The starting design is a 79-residue minibinder that lays its second and third helices against a largely helical, acidic face of its target, a bacterial colicin immunity protein.

Target sequence: MLERKELIDLIEQIKNFEGTEEEEDILFEKLQNLVLDPEISDYIYWTDMSSEEIADKVLAYKPIILENK

Starting binder sequence: SITRIVQRAEETRDARRVLSVMILLRPMIHRTMAQMARARNAGDERRLATLSMTDKLLGRLPRRAFRVRQELLREAAQQ

Structure prediction before any mutation:
């Protein structure tokens, strides 16, 4: 189960990250593997949402269920 | 490719032009990033690999746009 506090901390770490792009790729990929919401990069990089707001939004995300037709 | 278009803008060393180009490309970047995320969630590794190979550095563009926007905001705050 994904812990809300751990998700918030990871998002905050990404938003404040100052290392290389290679290091940031690894960190962001870790987040992507934990999150189903396909909009996560937009929330972090294109909006003014706080890390808590982002975490709550992705935790509330309902995945698109593939229909059998 | 999208990444190459952004790279050419970056060569101008004009942060406002870079951001303008990235804003113009945002819908395509967003659409592709969402498709990659959906493929990852479905375990469709072939599709994810195909999307990633189309533009290997695409995933870095939102972060670069964020950095450029922050740079411009800091410059605007200096009088």
């Amino acid at each position: 189960m994904l812990e809300r506090k751990e998700l918030i901390d990871l998002i905050e770490q990404i938003k404040n990250f100052e290392g290389t792009e290679e290091e940031e790729d690894i960190l962001f990929e870790k987040l992507q593997n934990l999150v189903l919401d396909p909009e996560i990069s937009d929330y972090i990089y294109w909006t003014d949402m706080s890390s808590e707001e982002i975490a709550d939004k992705v935790l509330a995300y309902k995945p698109i269920i593939l229909e059998n037709k | 490719s999208i990444t190459r278009i952004v790279q050419r803008a970056e060569e101008t060393r004009d942060a406002r032009r870079v951001l303008s180009v990235m804003i113009l490309l945002r819908p395509m970047i967003h659409r592709t990033m969402a498709q990659m995320a959906r493929a990852r969630n479905a375990g469709d590794e072939r599709r994810l690999a195909t999307l990633s190979m189309t533009d290997k550095l695409l995933g870095r563009l939102p972060r670069r746009a964020f950095r450029v926007r922050q740079e411009l905001l800091r410059e605007a705050a200096q009088q």

On binder helix 2, R26 and H30 meet target E39, D42 and W46, while A37, R38, R40 and N41 lie along target Q32, L36 and P38. On binder helix 3, R60, R63, R64 and R67 form salt bridges to an acidic patch of target E21, E24 and D25, and binder P62, A65 and F66 rest against the target's aromatic pair, Y45 and W46.

All structures and binding changes here are computed, not measured. Each mutant alters the binder and is compared with the parent, the best design up to that point.

## Mutant 1: F66Y

Q: Binder F66, on helix 3, rests against target Y45. What happens to binding if we introduce F66Y?

A: Predicted binding decreases, and the parent stays. The mutant cannot be placed reliably on the target, so its contacts cannot explain the cost of one added hydroxyl.

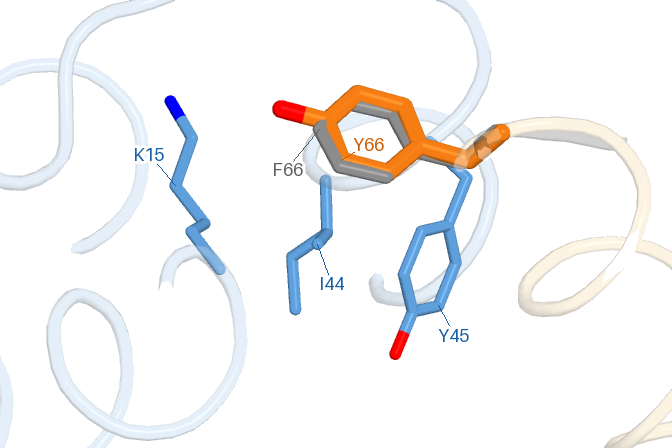
F66Y beside target K15, I44 and Y45, with the old side chain gray, the new one orange and target residues blue. In every panel, a dashed line is a polar contact in that particular model; the text goes by what most predictions agree on, which may be fewer bonds.

## Mutant 2: R16K+H30Y

Q: On helix 2, R16 has no steady partner, while H30 hydrogen-bonds to target E39 and touches target D42. Does R16K+H30Y compromise binding?

A: Yes, predicted binding is severely compromised, and neither mutation is kept. No dependable bound arrangement emerges. H30Y is the one that alters a contact, but the pair does not separate its effect from that of R16K.

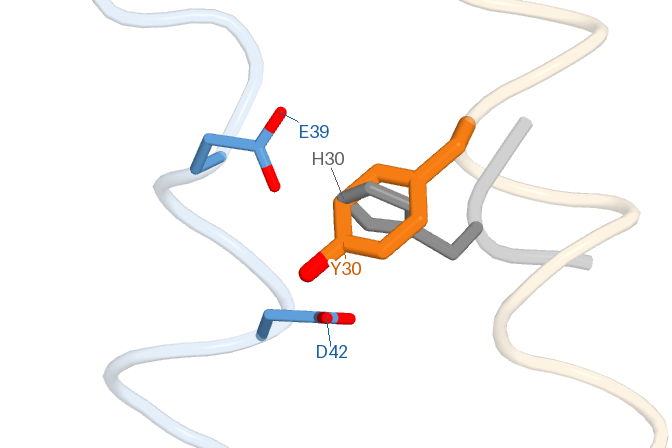
H30Y near target E39 and D42, with the mutant laid onto the parent's pose.

## Mutant 3: H30Y+F66Y

Q: H30 meets target E39 and D42, and F66 meets target Y45. Which direction does binding move with H30Y+F66Y?

A: Downward, in the prediction, so the starting design remains the parent. The mutant's placement is uncertain. Since F66Y alone is already unfavorable in this parent, the part played by H30Y is unclear.

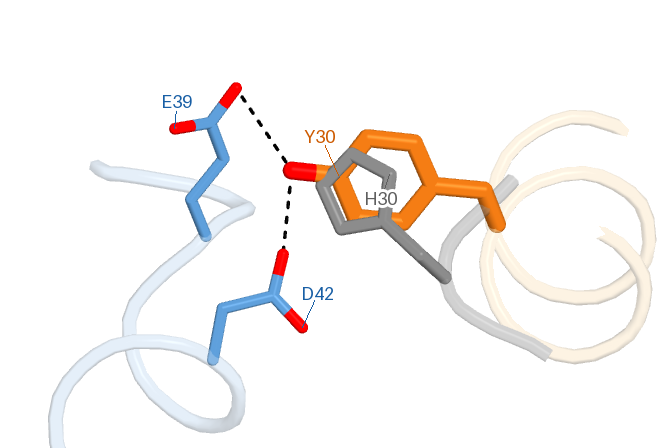
H30Y with target E39 and D42.

## Mutant 4: H30K+P62F

Q: H30 hydrogen-bonds to target E39, and P62, on helix 3, touches target Y45. Claim: H30K+P62F and the parent bind about equally. True or false?

A: False; the mutant is predicted to bind better and becomes the parent. K30 forms salt bridges with target E39 and D42, and F62 reaches both target Y45 and W46. The binder shifts: its L19 and M22 now meet target W46 and its M33 meets target P38, while its A37, R40 and N41 lose contacts. Charge pairing and broader aromatic packing could each help, as could removing a proline from a helix.

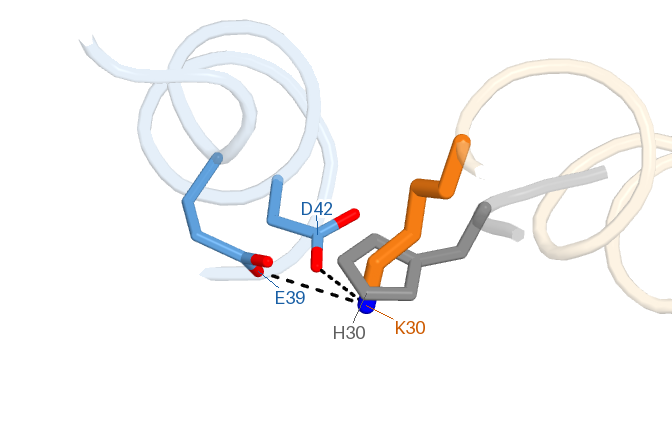
H30K beside target E39 and D42.

## Mutant 5: F66Y

Q: In the new parent, F66 still leans on target Y45. How does F66Y alter the interaction now?

A: It leaves the predicted interaction about the same and is not kept. Y66 lies against target Y45 as phenylalanine does. The contrast with mutant 1 suggests that the hydroxyl's effect depends on the surrounding interface.

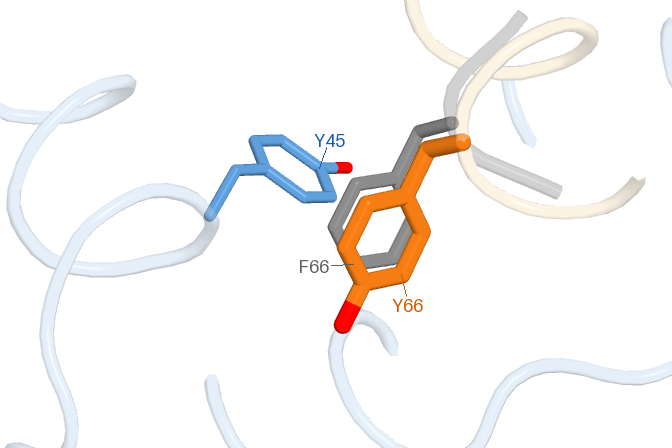
F66Y next to target Y45.

## Mutant 6: F62Y+R63N

Q: F62 contacts target Y45 and W46. Its neighbor R63 lies across target E24, F28 and Y45 and forms a salt bridge with target D25. Does F62Y+R63N retain, exceed or fall short of the parent's binding?

A: It is predicted to fall far short and is discarded. No reliable pose is found. Asparagine lacks arginine's reach and charge, and tyrosine brings a polar group into an aromatic contact; either could be responsible.

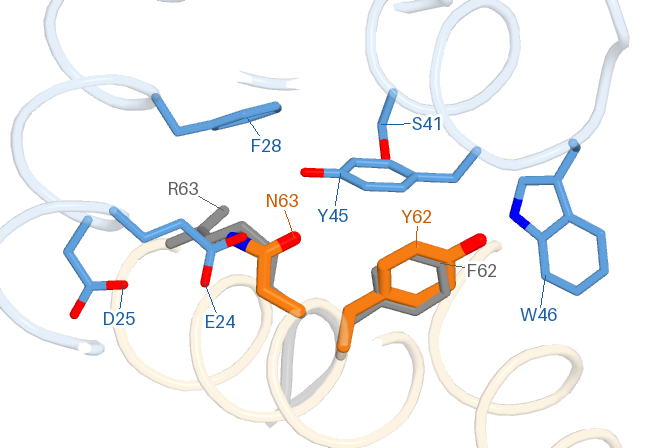
F62Y+R63N laid onto the parent's pose, with target E24, D25, F28, S41, Y45 and W46.

## Mutant 7: F62V+F66A

Q: Binder F62 and F66 both touch target Y45, and the former also touches target W46. What happens to binding with F62V+F66A?

A: Predicted binding drops sharply, so the parent stands. The mutant has no well-defined position on the target. Its two small side chains probably cannot cover the target's aromatic pair as the rings do, though their separate costs are unknown.

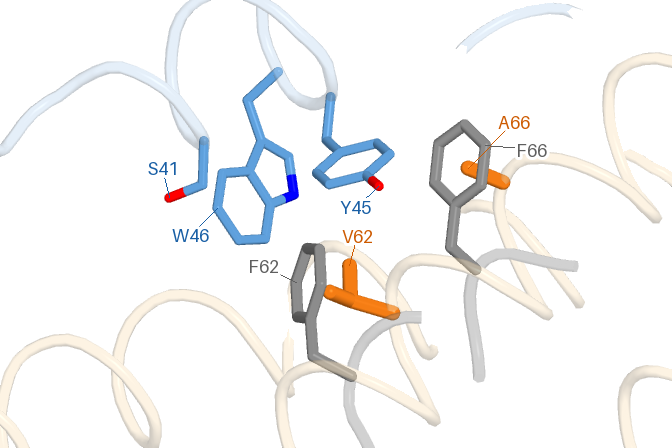
F62V+F66A with target S41, Y45 and W46.

## Mutant 8: K30Y

Q: K30, on helix 2, forms salt bridges with target E39 and D42. Does K30Y compromise binding?

A: It doesn't; it strengthens predicted binding and is carried forward. Y30 rests on target D42 and hydrogen-bonds to it, and binder R67 gains a hydrogen bond to the backbone of target I14. A ring with a hydroxyl may fit here better than a flexible charge. Tyrosine also appears here in mutants 2 and 3, but with other mutations and before the binder shifts.

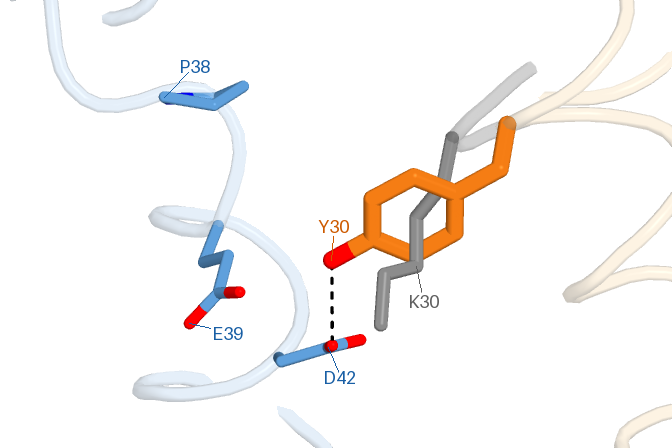
K30Y with target P38, E39 and D42.

## Mutant 9: E10L+F66Y

Q: E10, on helix 1, makes no lasting contact, while F66 sits against target Y45. Which direction does binding move with E10L+F66Y?

A: Upward, by prediction, and both mutations enter the parent. L10 has no steady partner either, and Y66 stays on target Y45. Binder R60 loses its salt bridge to target E21, and binder R67 its bond to target I14. The contacts do not explain the gain, and neither mutation can be credited alone.

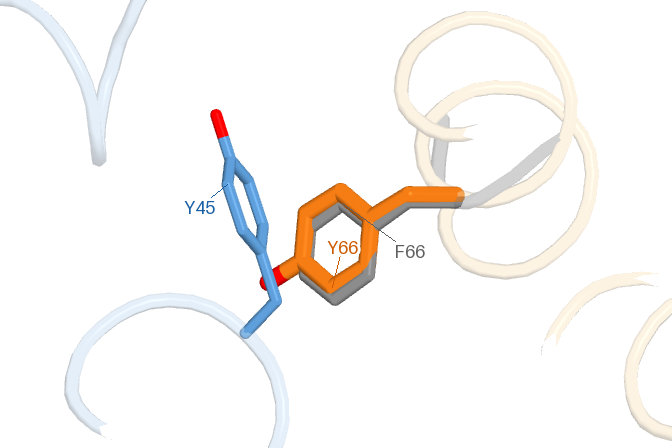
F66Y beside target Y45.

## Mutant 10: F62G

Q: F62 spans target Y45 and W46. Claim: F62G and the parent bind about equally. True or false?

A: False; the mutant is predicted to bind far worse, and F62 stays. G62 only grazes target W46, and binder L19, M22 and I23 stop packing against that ring. New contacts, including binder I29 against target W46, do not compensate. The phenylalanine appears to hold a hydrophobic cluster together, and glycine may also loosen helix 3.

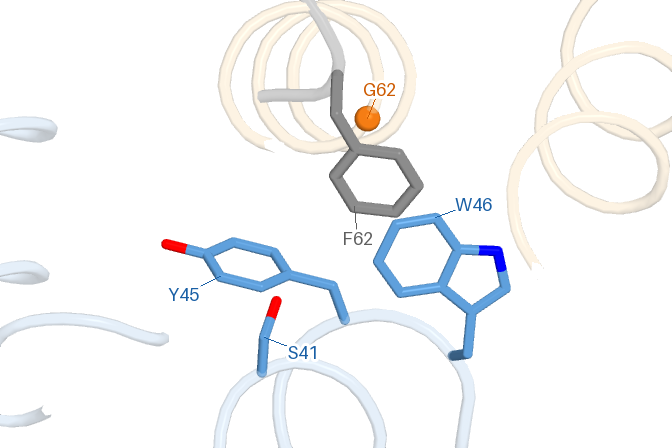
F62G with target S41, Y45 and W46.

## Mutant 11: R26F

Q: R26, on helix 2, pairs its charge with target D42 and lies against target W46. How does R26F alter the interaction?

A: The modelled interaction is greatly diminished, so R26 is retained. F26 touches target S41, D42 and W46 but cannot form a salt bridge. Binder Y30 loses touch with target E39, while binder K56 pairs with target E29. Packing alone seems a poor substitute for arginine's charge beside an aspartate.

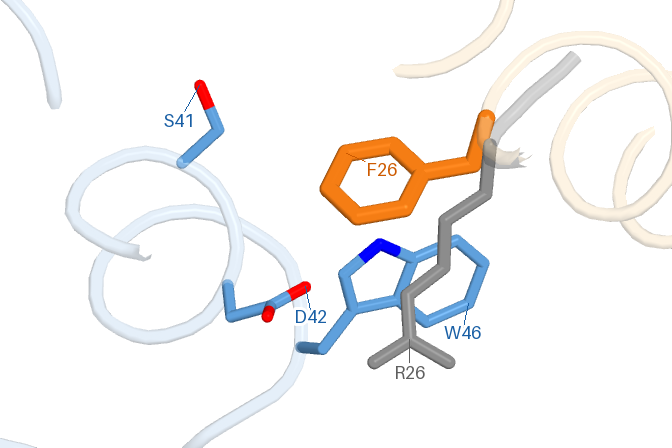
R26F with target S41, D42 and W46.

## Mutant 12: Y30H+R31Q

Q: Y30 contacts target E39 and D42, hydrogen-bonding to the latter, while binder R31 has no regular partner. Does Y30H+R31Q retain, exceed or fall short of the parent's binding?

A: It falls short in the prediction and is dropped. H30 keeps the hydrogen bond but not the packing, and binder D55 and K56 pick up target Q32 and E29. The smaller ring may matter, as may losing a positive charge near an acidic target.

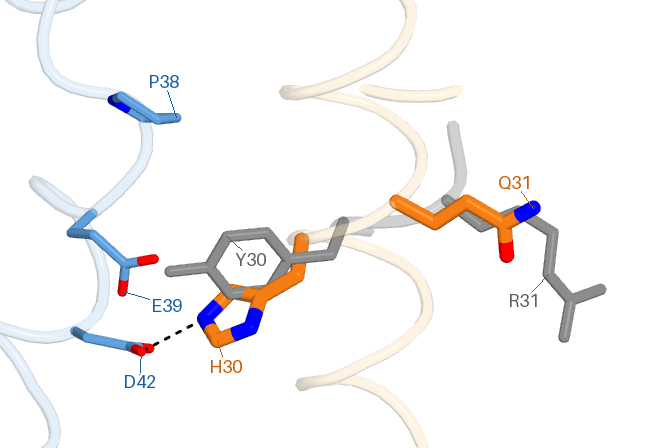
Y30H+R31Q with target P38, E39 and D42.

## Mutant 13: I23E+R67K

Q: I23, on helix 2, touches target W46. R67, on helix 3, pairs with target E24 and hydrogen-bonds to the backbone of target F17. What happens to binding with I23E+R67K?

A: Predicted binding stays roughly put, and the parent is unchanged. E23 still meets target W46, and K67 keeps the salt bridge without the backbone bond. That bond seems dispensable, unless the two mutations offset each other.

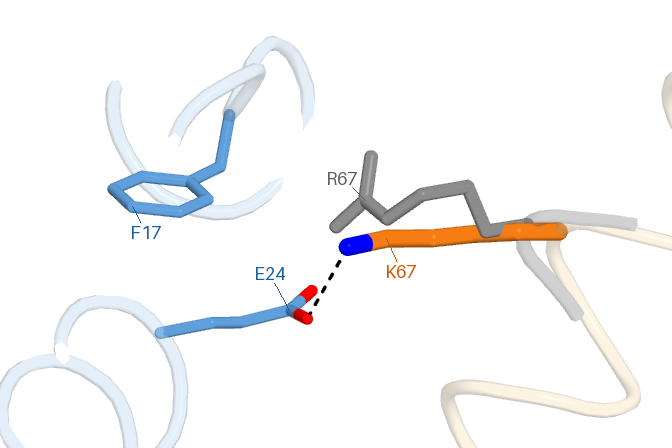
R67K with target F17 and E24.

## Mutant 14: L19K+R60N

Q: L19, on helix 2, contacts target W46. R60, on helix 3, lies against target E21 and forms a salt bridge with target D25. Does L19K+R60N compromise binding?

A: Yes, computed binding suffers badly, and the parent stays. The mutant cannot be positioned with confidence. Putting a charge into the hydrophobic cluster and removing one from beside the acidic patch are both plausible causes.

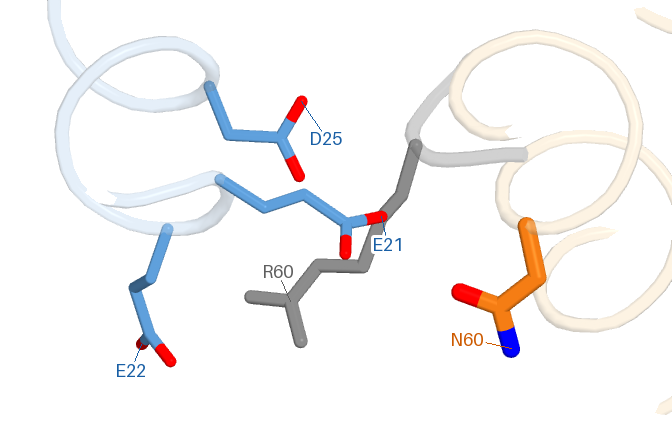
R60N with target E21, E22 and D25.

## Mutant 15: Y30K+R63I

Q: Y30 rests on target E39 and D42, while R63 covers target E24, F28 and Y45 and pairs with target D25. Which direction does binding move with Y30K+R63I?

A: Steeply downward, as modelled, so neither is kept. K30 forms salt bridges with target E39 and D42. I63 touches target E21, E24, D25, F28 and Y45, but has no charge to offer the acids. That mismatch may add to the cost of undoing K30Y, though the shares are unresolved.

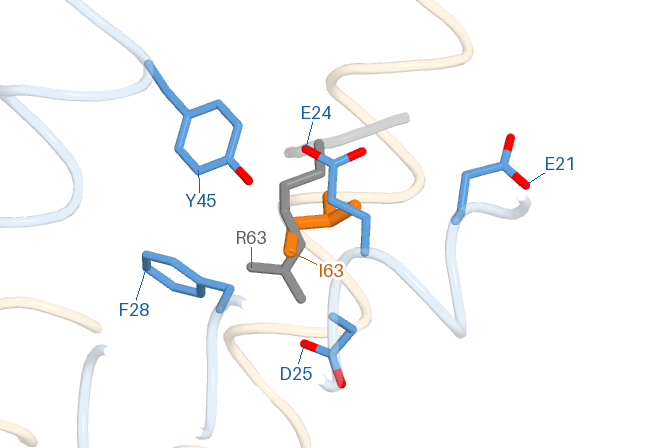
R63I with target E21, E24, D25, F28 and Y45.

## Mutant 16: Y30H

Q: Y30 lies against target E39 and hydrogen-bonds to target D42. Claim: Y30H alone and the parent bind about equally. True or false?

A: False; the mutant is expected to bind worse, and Y30 remains. H30 touches only target E39, and added contacts from binder M33 and D55 do not make up the difference. Tyrosine probably engages target D42 better in this pose, and mutant 12 needs no contribution from R31Q to explain its decline.

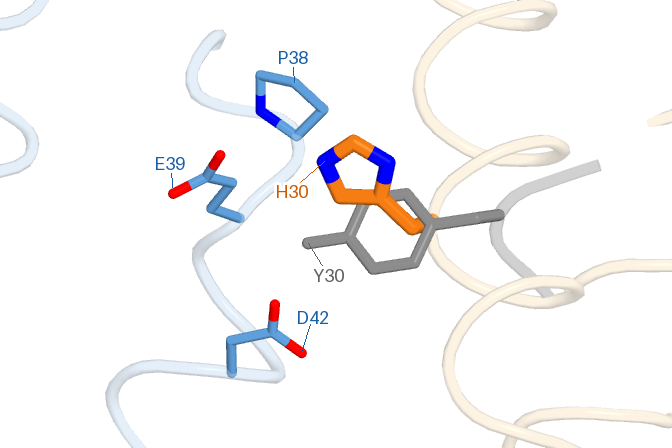
Y30H with target P38, E39 and D42.

## Mutant 17: R60E

Q: R60 sits against target E21 and D25, with a salt bridge to the latter. How does R60E alter the interaction?

A: The predicted interaction is much diminished, and R60 is kept. There is no trustworthy pose to inspect, but repulsion between the new glutamate and the target's acidic patch is a likely reason.

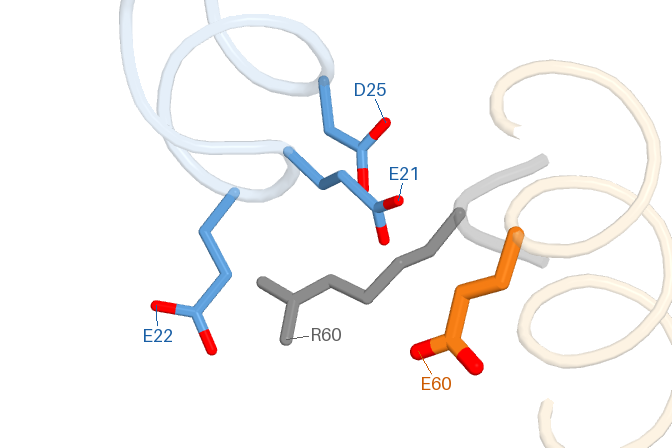
R60E with target E21, E22 and D25.

## Mutant 18: R26E

Q: R26 forms a salt bridge with target D42 and leans on target W46. Does R26E retain, exceed or fall short of the parent's binding?

A: It is predicted to fall short and is not adopted. E26 touches and hydrogen-bonds to target W46 but brings a like charge close to target D42. Both replacements at binder position 26 lose the salt bridge, the likely shared cost; the new hydrogen bond may be why this loss is milder than with R26F.

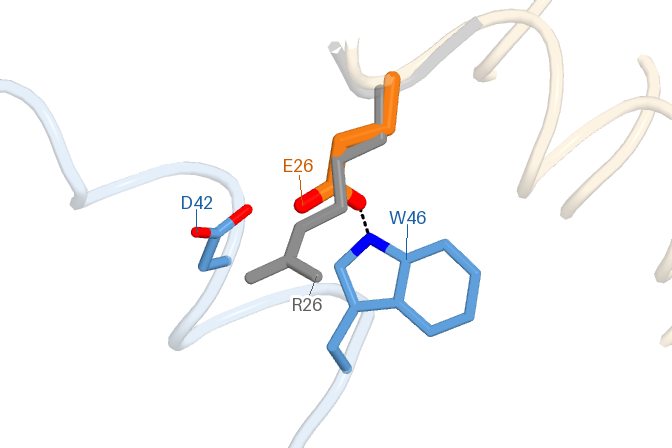
R26E with target D42 and W46.

## Mutant 19: M33W+R63T

Q: M33, on helix 2, touches target P38, and R63 engages target E24, D25, F28 and Y45. What happens to binding with M33W+R63T?

A: Predicted binding decreases greatly, and the parent stands. The bound arrangement is uncertain. Tryptophan may crowd the target's loop, and threonine cannot form arginine's salt bridge. Every mutant lacking R63 fares very poorly, but each carries a second mutation.

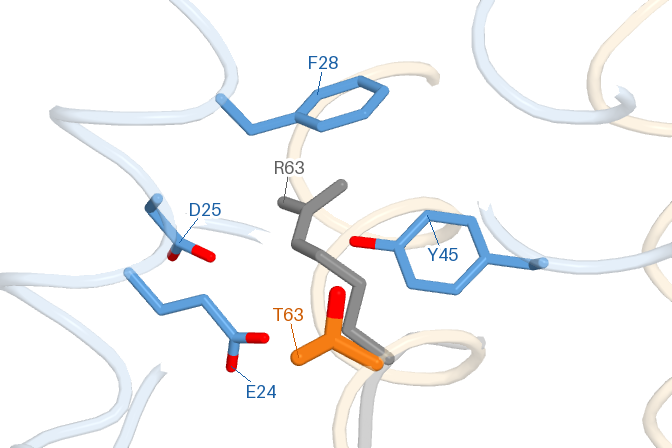
R63T laid onto the parent's pose, with target E24, D25, F28 and Y45.

## The best design and what the target favors

The best design is mutant 9, which carries E10L+H30Y+P62F+F66Y relative to the start. It is predicted to bind far better than the starting design, with a confidently modelled interface.

Final binder sequence: SITRIVQRALETRDARRVLSVMILLRPMIYRTMAQMARARNAGDERRLATLSMTDKLLGRLFRRAYRVRQELLREAAQQ

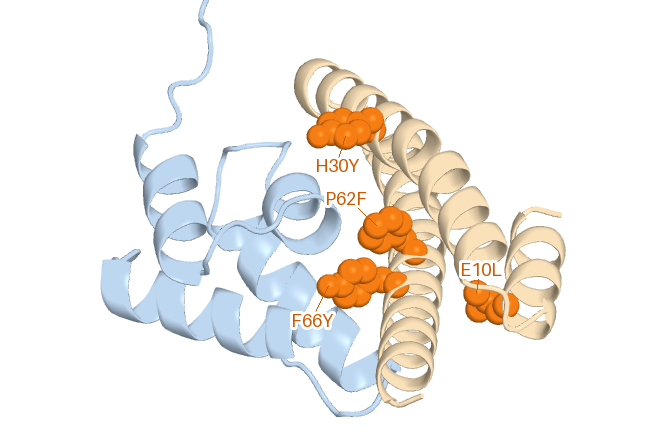
The final complex, with the target pale blue, the binder pale orange and side chains that differ from the start as orange spheres.

The predictions favor hydrophobic cover for target Y45 and W46, centered on binder F62 and flanked by binder L19, M22 and an aromatic ring at position 66. Around target E39 and D42, they favor arginine at binder position 26 and, in the shifted pose, tyrosine over lysine or histidine at position 30. Nearby, binder M33 rests on target P38.

Facing target E21, E24 and D25, they favor long, positive side chains at binder positions 60, 63, 64 and 67. The evidence is most direct for R60, since R63 changes only in pairs and R64 is untested. Lysine at 67 and glutamate at 23 are tolerated together.

The changes to avoid, by these predictions, are stripping the ring from binder position 62, placing an acid at 26 or 60, and trading the salt bridge at 26, and probably the one at 63, for nonpolar contact alone.